# Fitting a helical minibinder to a tetratricopeptide repeat protein

A glycine in a loop stood out at the edge of an otherwise helical site on the target, a tetratricopeptide repeat protein from Chlorobiaceae. Its backbone offered a hydrogen bond beside a long, mostly hydrophobic surface. The structures and outcomes described here all came from computation, and none was measured at the bench.

Target sequence: MKTISRIFSGAMVSFMLLTATACDNAAENSKNIVVSTGAKVGKEAVQGSIAEFTKAIRRDPKSAKAYAGRGTVKIAMGDKPGAIADFTKAIELDPKSAGSYTGRGTSRFSSGDLPGAVGDFTEAAKVMLISMFSKGEEKSTP

Starting binder: LLLFFFEFFALNNEPNRKIRARKIYAFTVSILRHILAAAIRRAGGGGGSEEVRRVIRVIRRELKELRKVFRKAMKALDDADDDEEEE

In silico complex, binder last:
């Protein structure tokens, strides 16, 4: 498919980051935003997503996925400090979340913290790789 | 970057674990090269060479650790394939 370049607005990159966290609803939302046309619609969907994740956090303050989701939307908004804070909390709650490290690394890169970005992207890679081979060592399904 | 999005999407679609592991490693190296390039651009006036050296030190350290994890992952995946072949 050669249509990826048509989806590459700043908001579209953020929606595809949401799909990397295995959120199918985020992928559908990014498609709808493109069809609806215009940054205005994209901005409204992004702002609504922050409210939804904030609500989920109020209901379950230990949901690593809710913090990571809000952090991802904050990247799209350009709120780099807010995204870093949300991903940091997500990492505290789930240190094995590659998506949270990737999101924080992206935010740190954009804000000029280059050594921090290196560490976060590398840690994301480590947790992804470890999940592939830890199966025979500790295979107790939760 | 567009490459970040493209590679991330490819990782999610790769069912072969050995190929996925190689893509994770290659993608991470690509990201680290972009970060180093950004550090060098920020230091383009010369006075920022300490920041570039710090970024290089962190990259070398993190890549060393990542290579250890990558080799371990590939060995474990090879062992799993050997177990399948036995059956």
């Amino acid at each position: 498919m050669k249509t990826i370049s048509r989806i590459f607005s700043g908001a579209m990159v953020s929606f595809m980051l949401l799909t990397a966290t295995a959120c199918d609803n985020a992928a559908e939302n990014s498609k709808n935003i493109v069809v609806s046309t215009g940054a205005k619609v994209g901005k409204e969907a992004v702002q609504g997503s922050i409210a939804e994740f904030t609500k989920a956090i109020r209901r379950d303050p230990k949901s690593a996925k809710a913090y990571a989701g809000r952090g991802t939307v904050k990247i799209a908004m350009g709120d780099k400090p807010g995204a870093i804070a949300d991903f940091t909390k997500a990492i505290e709650l789930d240190p094995k979340s590659a998506g949270s490290y990737t999101g924080r690394g992206t935010s740190r890169f954009s804000s000029g913290d280059l050594p921090g970005a290196v560490g976060d992207f590398t840690e994301a890679a480590k947790v992804m790789l470890i999940s592939m081979f830890s199966k025979g060592e500790e295979k107790s399904t939760p | 970057l567009l490459l970040f999005f493209f590679e991330f999407f490819a990782l999610n679609n790769e069912p072969n674990r050995k190929i996925r592991a190689r893509k994770i490693y290659a993608f991470t190296v690509s990201i680290l090269r972009h970060i180093l390039a950004a550090a060098i651009r920020r230091a383009g006036g010369g006075g920022g060479s300490e920041e570039v050296r710090r970024v290089i030190r962190v990259i070398r350290r993190e890549l060393k650790e990542l290579r250890k994890v990558f080799r371990k992952a590939m060995k474990a995946l090879d062992d799993a394939d050997d177990d399948e072949e036995e059956e």

The 87-residue binder laid its second and third helices along the site, from target Phe109 and that glycine, Gly112, past Val118 to Met132 and Phe133. Each mutant was made from the running best, initially the starting design. All replacements were in the binder, and residues numbered above 87 belong to the target.

## The Phe133 end and the first helix

The first mutant was Phe5→Leu/Lys72→Arg/Asp82→Ala. Of the old residues, only Lys72 had a steady partner, target Phe133. Predicted affinity was essentially unchanged, so the starting design stayed. Arg72 only grazed the ring, while Leu5 reached target Phe15 in a shifted pose.

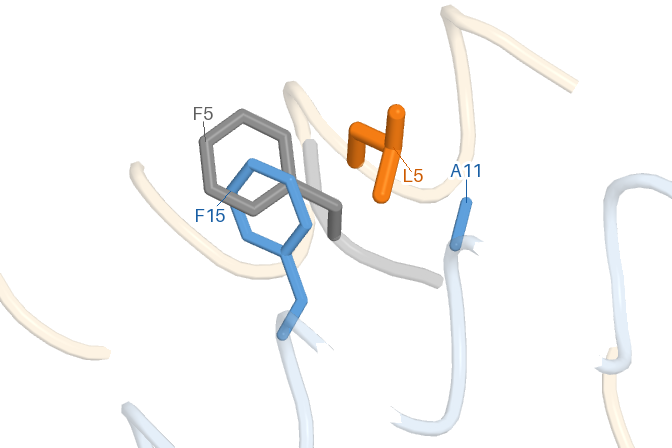
Phe5→Leu near target Ala11 and Phe15, with the old binder overlaid on the new pose, the old side chain gray, the new one orange and target residues blue. The close-ups each come from a single predicted structure, whose polar contacts are dashed; the text counts only contacts that most of the models share.

In Asn12→Ser/Val58→Ser/Ala73→Glu/Leu77→Ala, Val58 had rested on target Val118 and Ala73 on Leu129 and Phe133, while Leu77 had brushed Met132. The calculation disfavored this mutant. Ser58 met Pro115 instead, and Glu73 kept its hydrophobic neighbors. Losing nonpolar cover on Val118 and placing a charge beside Leu129 could each have contributed.

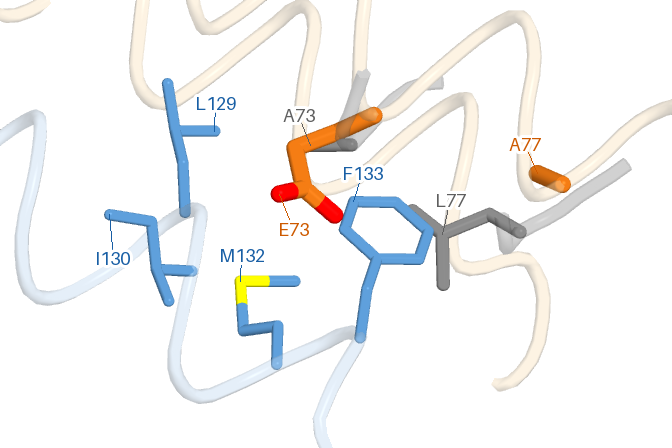
Ala73→Glu/Leu77→Ala beside target Leu129, Ile130, Met132 and Phe133.

Phe4→Leu/Lys72→Arg/Ala76→Lys changed Lys72 and Ala76, both neighbors of target Phe133, and the unengaged Phe4. It made little difference to predicted affinity. Lys76 still lay against the ring, probably through its hydrocarbon stem, while Arg72 lost contact, suggesting that position 72 mattered little.

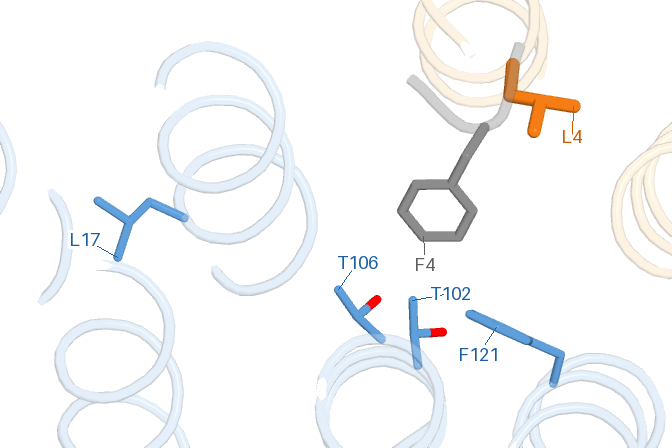
Phe4→Leu with target Leu17, Thr102, Thr106 and Phe121.

Next came Phe4→Thr/Phe6→Leu/Arg17→His/Glu65→Ala. The phenylalanines had no steady partners, while Arg17 had skimmed target Met132 and Glu65 had skimmed Lys126. The calculation showed no clear preference. Binder His17 and Ala21 settled against Met132 as Ile24 left it, perhaps an even trade.

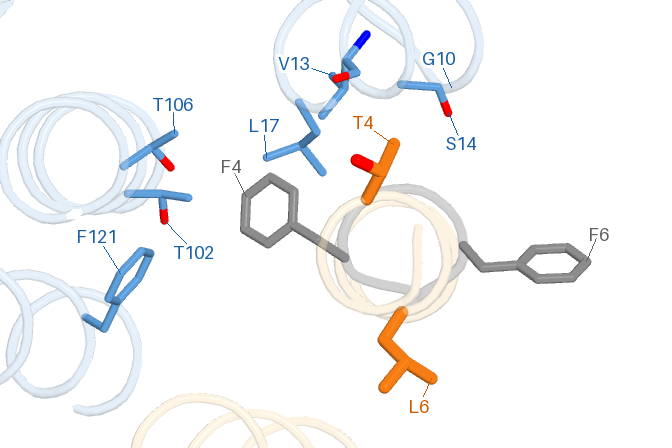
Phe4→Thr/Phe6→Leu with target residues including Ser14, Leu17 and Phe121.

## The patch around Phe109

Leu1→Met/Ala38→Glu/Ala76→Lys involved both ends of the site: Ala38 had touched target Phe109 and Ala76 had touched Phe133, while Leu1 had no steady contact. Predicted affinity increased, and this mutant became the running best. Glu38 reached Leu114 as well as Phe109, Lys76 stayed on Phe133, and Met1 remained unengaged. Glutamate's longer stem may have covered more of the patch, although no mutant isolated that replacement.

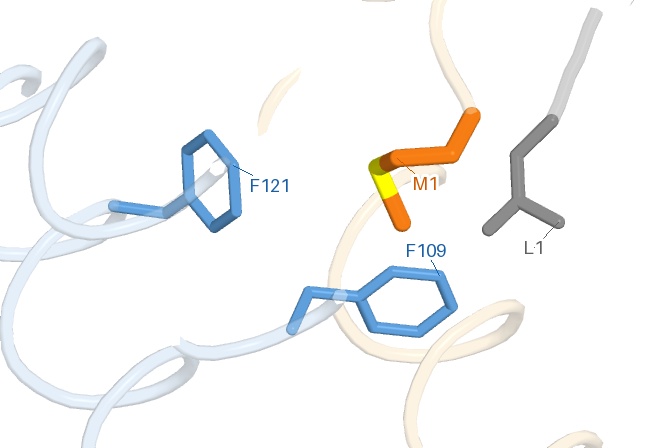
Leu1→Met with target Phe109 and Phe121.

Phe6→Gly/Phe9→Leu/Ile35→Thr altered an isoleucine nestled among target Phe109, Leu114, Ala117, Val118 and Phe121. Binder Phe6 had also touched target Ile4. Predicted affinity held level, and the running best stayed. Thr35 gave up Ala117 and Phe121, while Leu9 found Ala98 and Gly99. Threonine branches like isoleucine and may have preserved enough of the fit, or new contacts elsewhere may have compensated.

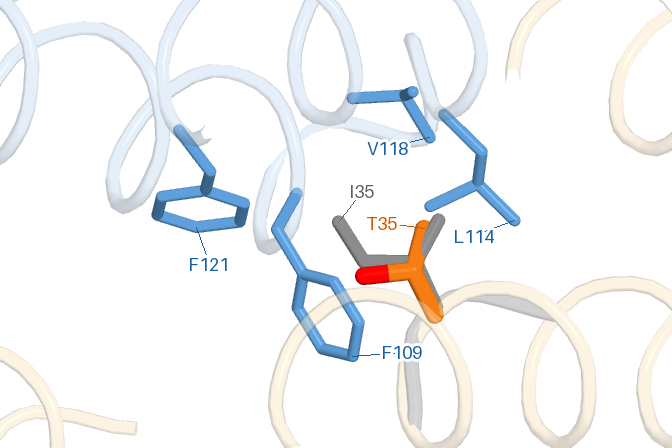
Ile35→Thr among target Phe109, Leu114, Val118 and Phe121, with the old binder overlaid on the new pose.

## Along the helix from Thr122 to Met132

Of the residues changed in Glu7→Ser/Ala10→Glu/Glu65→Asp, only Glu65 had even brushed the target, at Lys126. This mutant was neither favored nor disfavored by the calculation. Asp65 formed a salt bridge with Lys126, but such pairs often gain little when water competes for both charges.

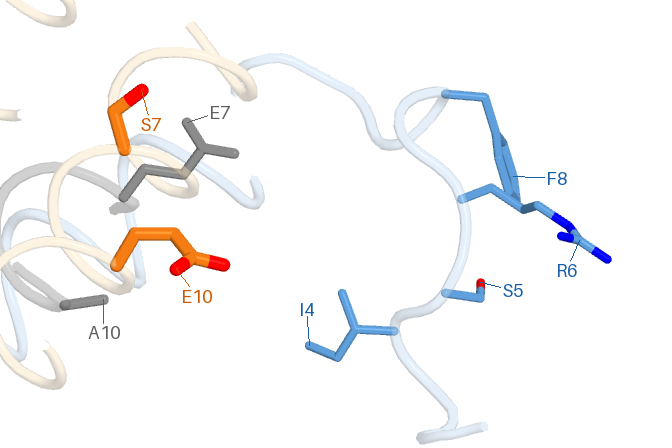
Glu7→Ser/Ala10→Glu with target Ile4, Ser5, Arg6 and Phe8.

Phe8→Leu/Phe9→Met/Ile24→Val/Glu51→Gln shortened an isoleucine lying on target Ala125, Met128 and Leu129, and replaced a glutamate that grazed Leu114. Predicted affinity scarcely moved. Val24 kept the same partners, so a smaller branched residue seemed adequate. Binder Arg42 also lost its hydrogen bond to Gly112, with no evident net cost.

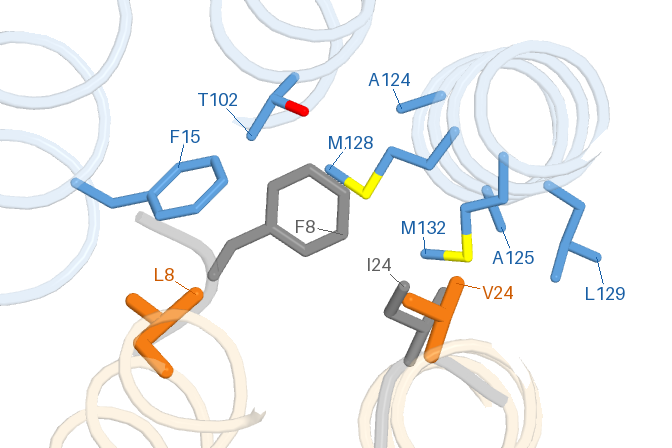
Ile24→Val/Phe8→Leu with target residues including Phe15, Ala125, Met128 and Leu129.

In Phe4→Met/Phe8→Leu/Leu32→His/Ala73→Thr, Leu32 had touched target Val118 and Thr122, Ala73 had touched Phe133, and neither phenylalanine had a steady partner. The combination was predicted to stabilize the complex and became the running best. His32 kept Val118 and hydrogen-bonded to Thr122, while Thr73 contacted Leu129, Met132 and Phe133. A polar partner for the target's hydroxyl and fuller packing at the helix end were both plausible contributors. The gain came even though binder Glu62 lost its salt bridge to Lys126.

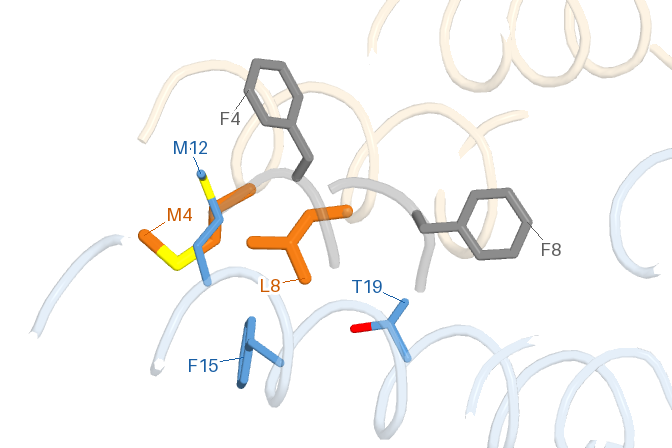
Phe8→Leu/Phe4→Met with target Met12, Phe15 and Thr19, with the old binder overlaid on the new pose.

Phe5→Ala/Phe9→Leu/Arg20→Gln replaced two unengaged phenylalanines and an arginine lying against target Met132. Predicted affinity was about the same. Gln20 kept that contact, and the first helix gained others, including Ala5 on Phe121. These may have been offset as binder Ile35 left Phe121 and Phe70 left Leu129.

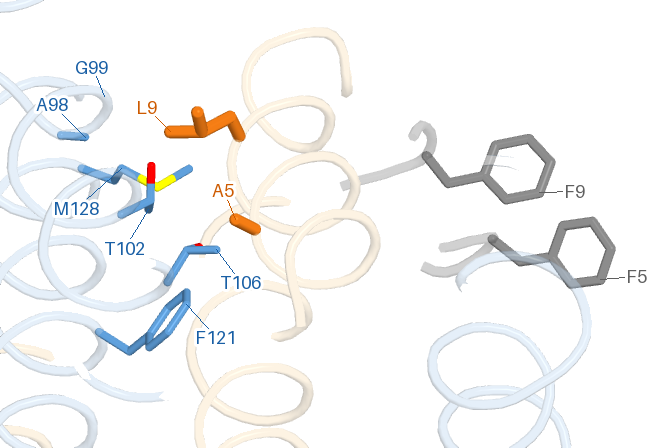
Phe9→Leu/Phe5→Ala near target Ala98, Gly99, Thr102 and Phe121, with the old binder overlaid on the new pose.

## Around Pro115 and the Gly112 loop

Asn12→Asp/Asn13→Asp/Val55→Glu/Thr73→Val changed the valine on target Pro115 and the threonine on Leu129, Met132 and Phe133, plus two asparagines without steady contacts. Predicted affinity decreased sharply. Glu55 still met Pro115, but binder Arg54 lost it, Glu38 left Phe109, and Val73 no longer reached Met132. A charge against the nonpolar proline ring may have unsettled that end, though the other replacements could have shared the blame.

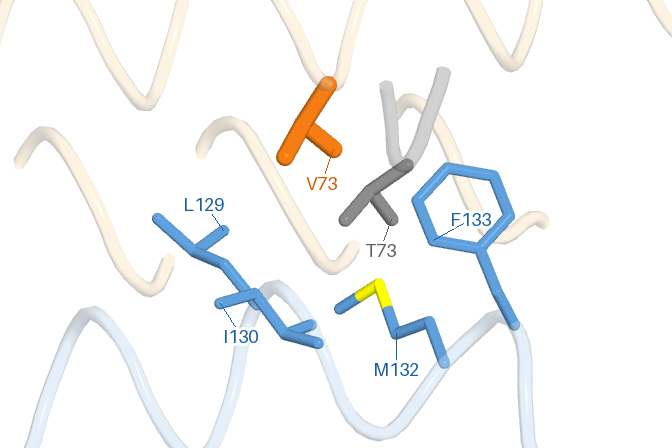
Thr73→Val beside target Leu129, Ile130, Met132 and Phe133.

Ala21→Trp/Ile35→Lys/Arg42→His/Leu66→Asp spanned the site. Ala21 had touched target Met132, Ile35 the Phe109 patch, Arg42 both Gly112 and Leu114, and Leu66 both Ala125 and Lys126. The calculation strongly disfavored the mutant and could not place it reliably, leaving no contacts to interpret. Charges at the formerly hydrophobic positions 35 and 66 were a likely burden.

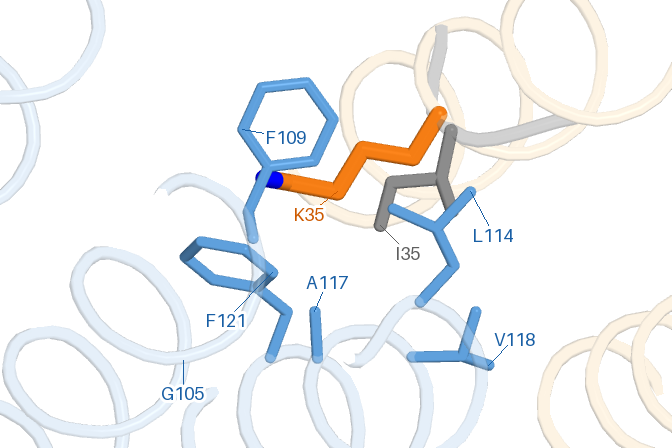
Ile35→Lys, overlaid on the earlier design's pose, among target Phe109, Leu114, Ala117, Val118 and Phe121.

In Leu11→Ile/Arg42→His/Ile59→Phe, Arg42 had hydrogen-bonded to the backbone of target Gly112 and leaned on Leu114. Ile59 had rested on Val118, and Leu11 had grazed Met128. Predicted affinity was much lower. His42 only brushed Leu114, and Phe59 hardly met Val118. Histidine was probably too short to reach the loop, and the phenyl ring may have fitted poorly in isoleucine's place.

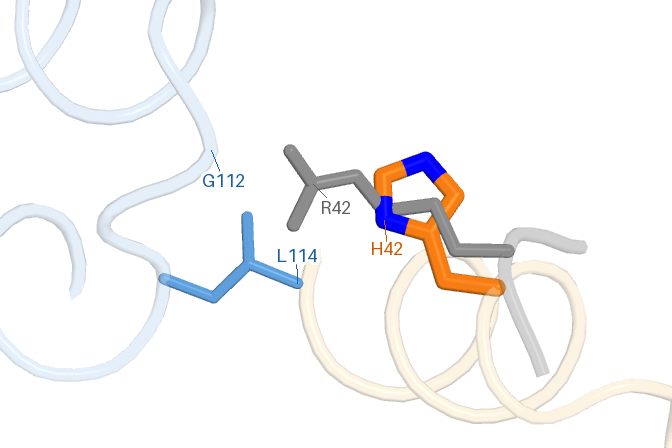
Arg42→His with target Gly112 and Leu114.

## The rim beside Met132

Glu7→Gln/Leu11→Ala/Arg17→Pro/Phe27→Val removed an arginine that hydrogen-bonded to the backbone of target Met132. Among the others, only Leu11 had a contact, a faint one with Met128. The calculation was indifferent. Pro17 merely skimmed Met132, suggesting that the bond was dispensable or that new contacts from the first helix made up for it.

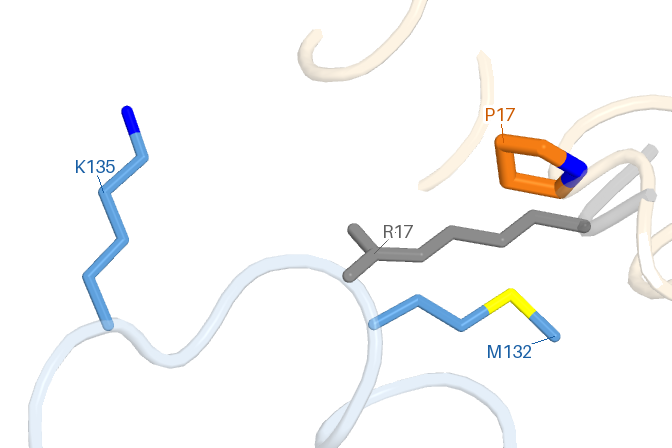
Arg17→Pro near target Met132 and Lys135.

## The central face around Val118

Met1→Leu/Leu11→Lys/Glu62→Pro changed two peripheral residues and a glutamate lying across target Val118, Gly119 and Thr122. It was predicted to destabilize the complex greatly. Pro62 retained only Thr122. Proline lacks the backbone hydrogen that a helix relies on, so it may have distorted the third helix as well as covering less of the target.

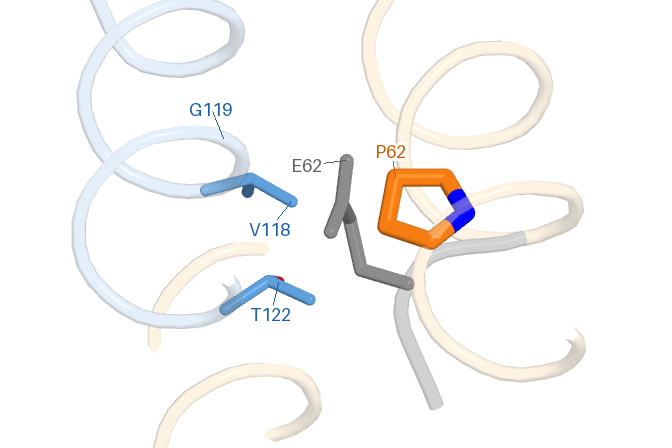
Glu62→Pro opposite target Val118, Gly119 and Thr122.

In Asn12→His/Ile35→Met/Glu62→Ala/Phe70→Arg, Ile35 had filled the target's Phe109 patch, Glu62 had stretched from Val118 to Thr122, and Phe70 had covered Leu129. Predicted affinity decreased. Met35 kept just Phe109 and Val118, Ala62 kept Thr122, and Arg70 scarcely reached Leu129. Thinner packing in several places was the likely cause.

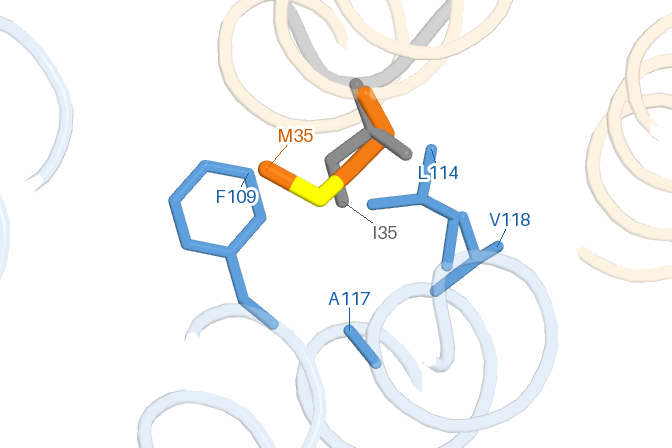
Ile35→Met among target Phe109, Leu114, Ala117 and Val118, with the old binder overlaid on the new pose.

Leu8→Val/Ile59→Leu/Leu66→Met exchanged hydrophobic residues for similar ones. Ile59 had touched target Val118, Leu66 had touched Ala125 and Lys126, and Leu8 had no steady partner. The mutant was disfavored by the calculation. Leu59 kept Val118, while Met66 traded Lys126 for Leu129. These small differences did not readily explain the loss.

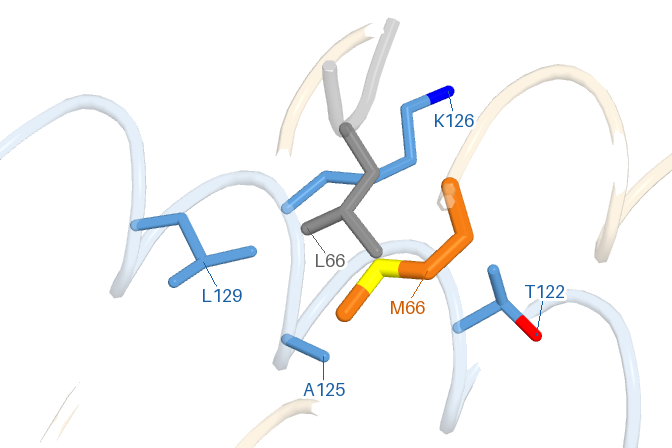
Leu66→Met beside target Thr122, Ala125, Lys126 and Leu129.

Glu7→Leu/Ile35→Phe/Arg42→Met replaced the unengaged Glu7, the isoleucine in the target's Phe109 patch and the arginine on Gly112. Predicted affinity fell steeply. Phe35 lost Leu114 and Ala117, Met42 made no steady contact, and binder Ile31, Glu38 and Arg54 each lost packing. The bulky ring may have pushed the surfaces apart, while methionine could not reproduce arginine's hold on the loop.

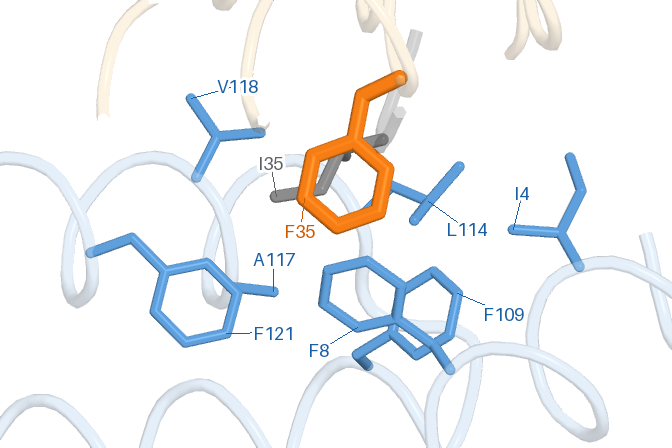
Ile35→Phe among target residues including Phe109, Leu114, Ala117, Val118 and Phe121.

## The whole interface

The best design overall carried Leu1→Met/Ala38→Glu/Ala76→Lys together with Phe4→Met/Phe8→Leu/Leu32→His/Ala73→Thr. Its predicted affinity was far higher than the starting design's, and its interface was modelled with confidence.

Final binder: MLLMFFELFALNNEPNRKIRARKIYAFTVSIHRHILAEAIRRAGGGGGSEEVRRVIRVIRRELKELRKVFRKTMKKLDDADDDEEEE

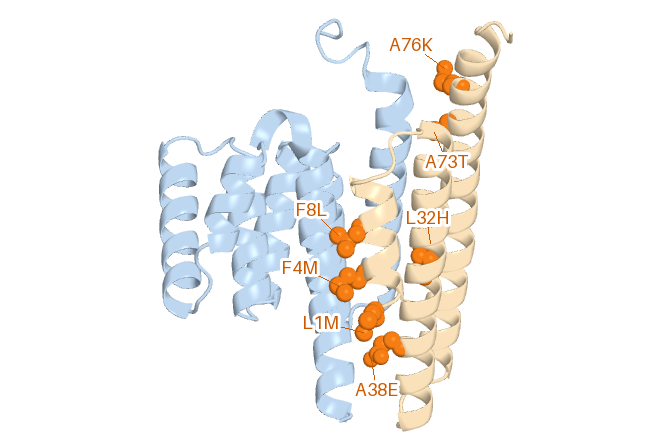
The final complex, with the target pale blue, the binder pale orange and side chains that differ from the start shown as orange spheres.

The predictions favored a binder with a closely fitted aliphatic core: Ile35 in the target's Phe109 patch, Val55 on Pro115, Val58 and Ile59 on Val118, and Leu66 on Ala125. Around that core, they favored polar side chains that also packed against the target. These were Glu38 on Phe109 and Leu114, Arg42 at the Gly112 loop, His32 and Glu62 by Val118 and Thr122, and Thr73 among Leu129, Met132 and Phe133. Because replacements always came in groups, each preference remained an inference.

Every mutant lacking Arg42 was strongly disfavored, although its hydrogen bond alone appeared expendable. The predictions also argued against new charges at binder positions 35, 55, 66 and 73, long or aromatic residues at 35, an aromatic ring at 59, and proline or alanine at 62. They tolerated smaller branched residues at 24 and 35 and wide variation in the first helix, and showed no clear reward for a salt bridge to target Lys126.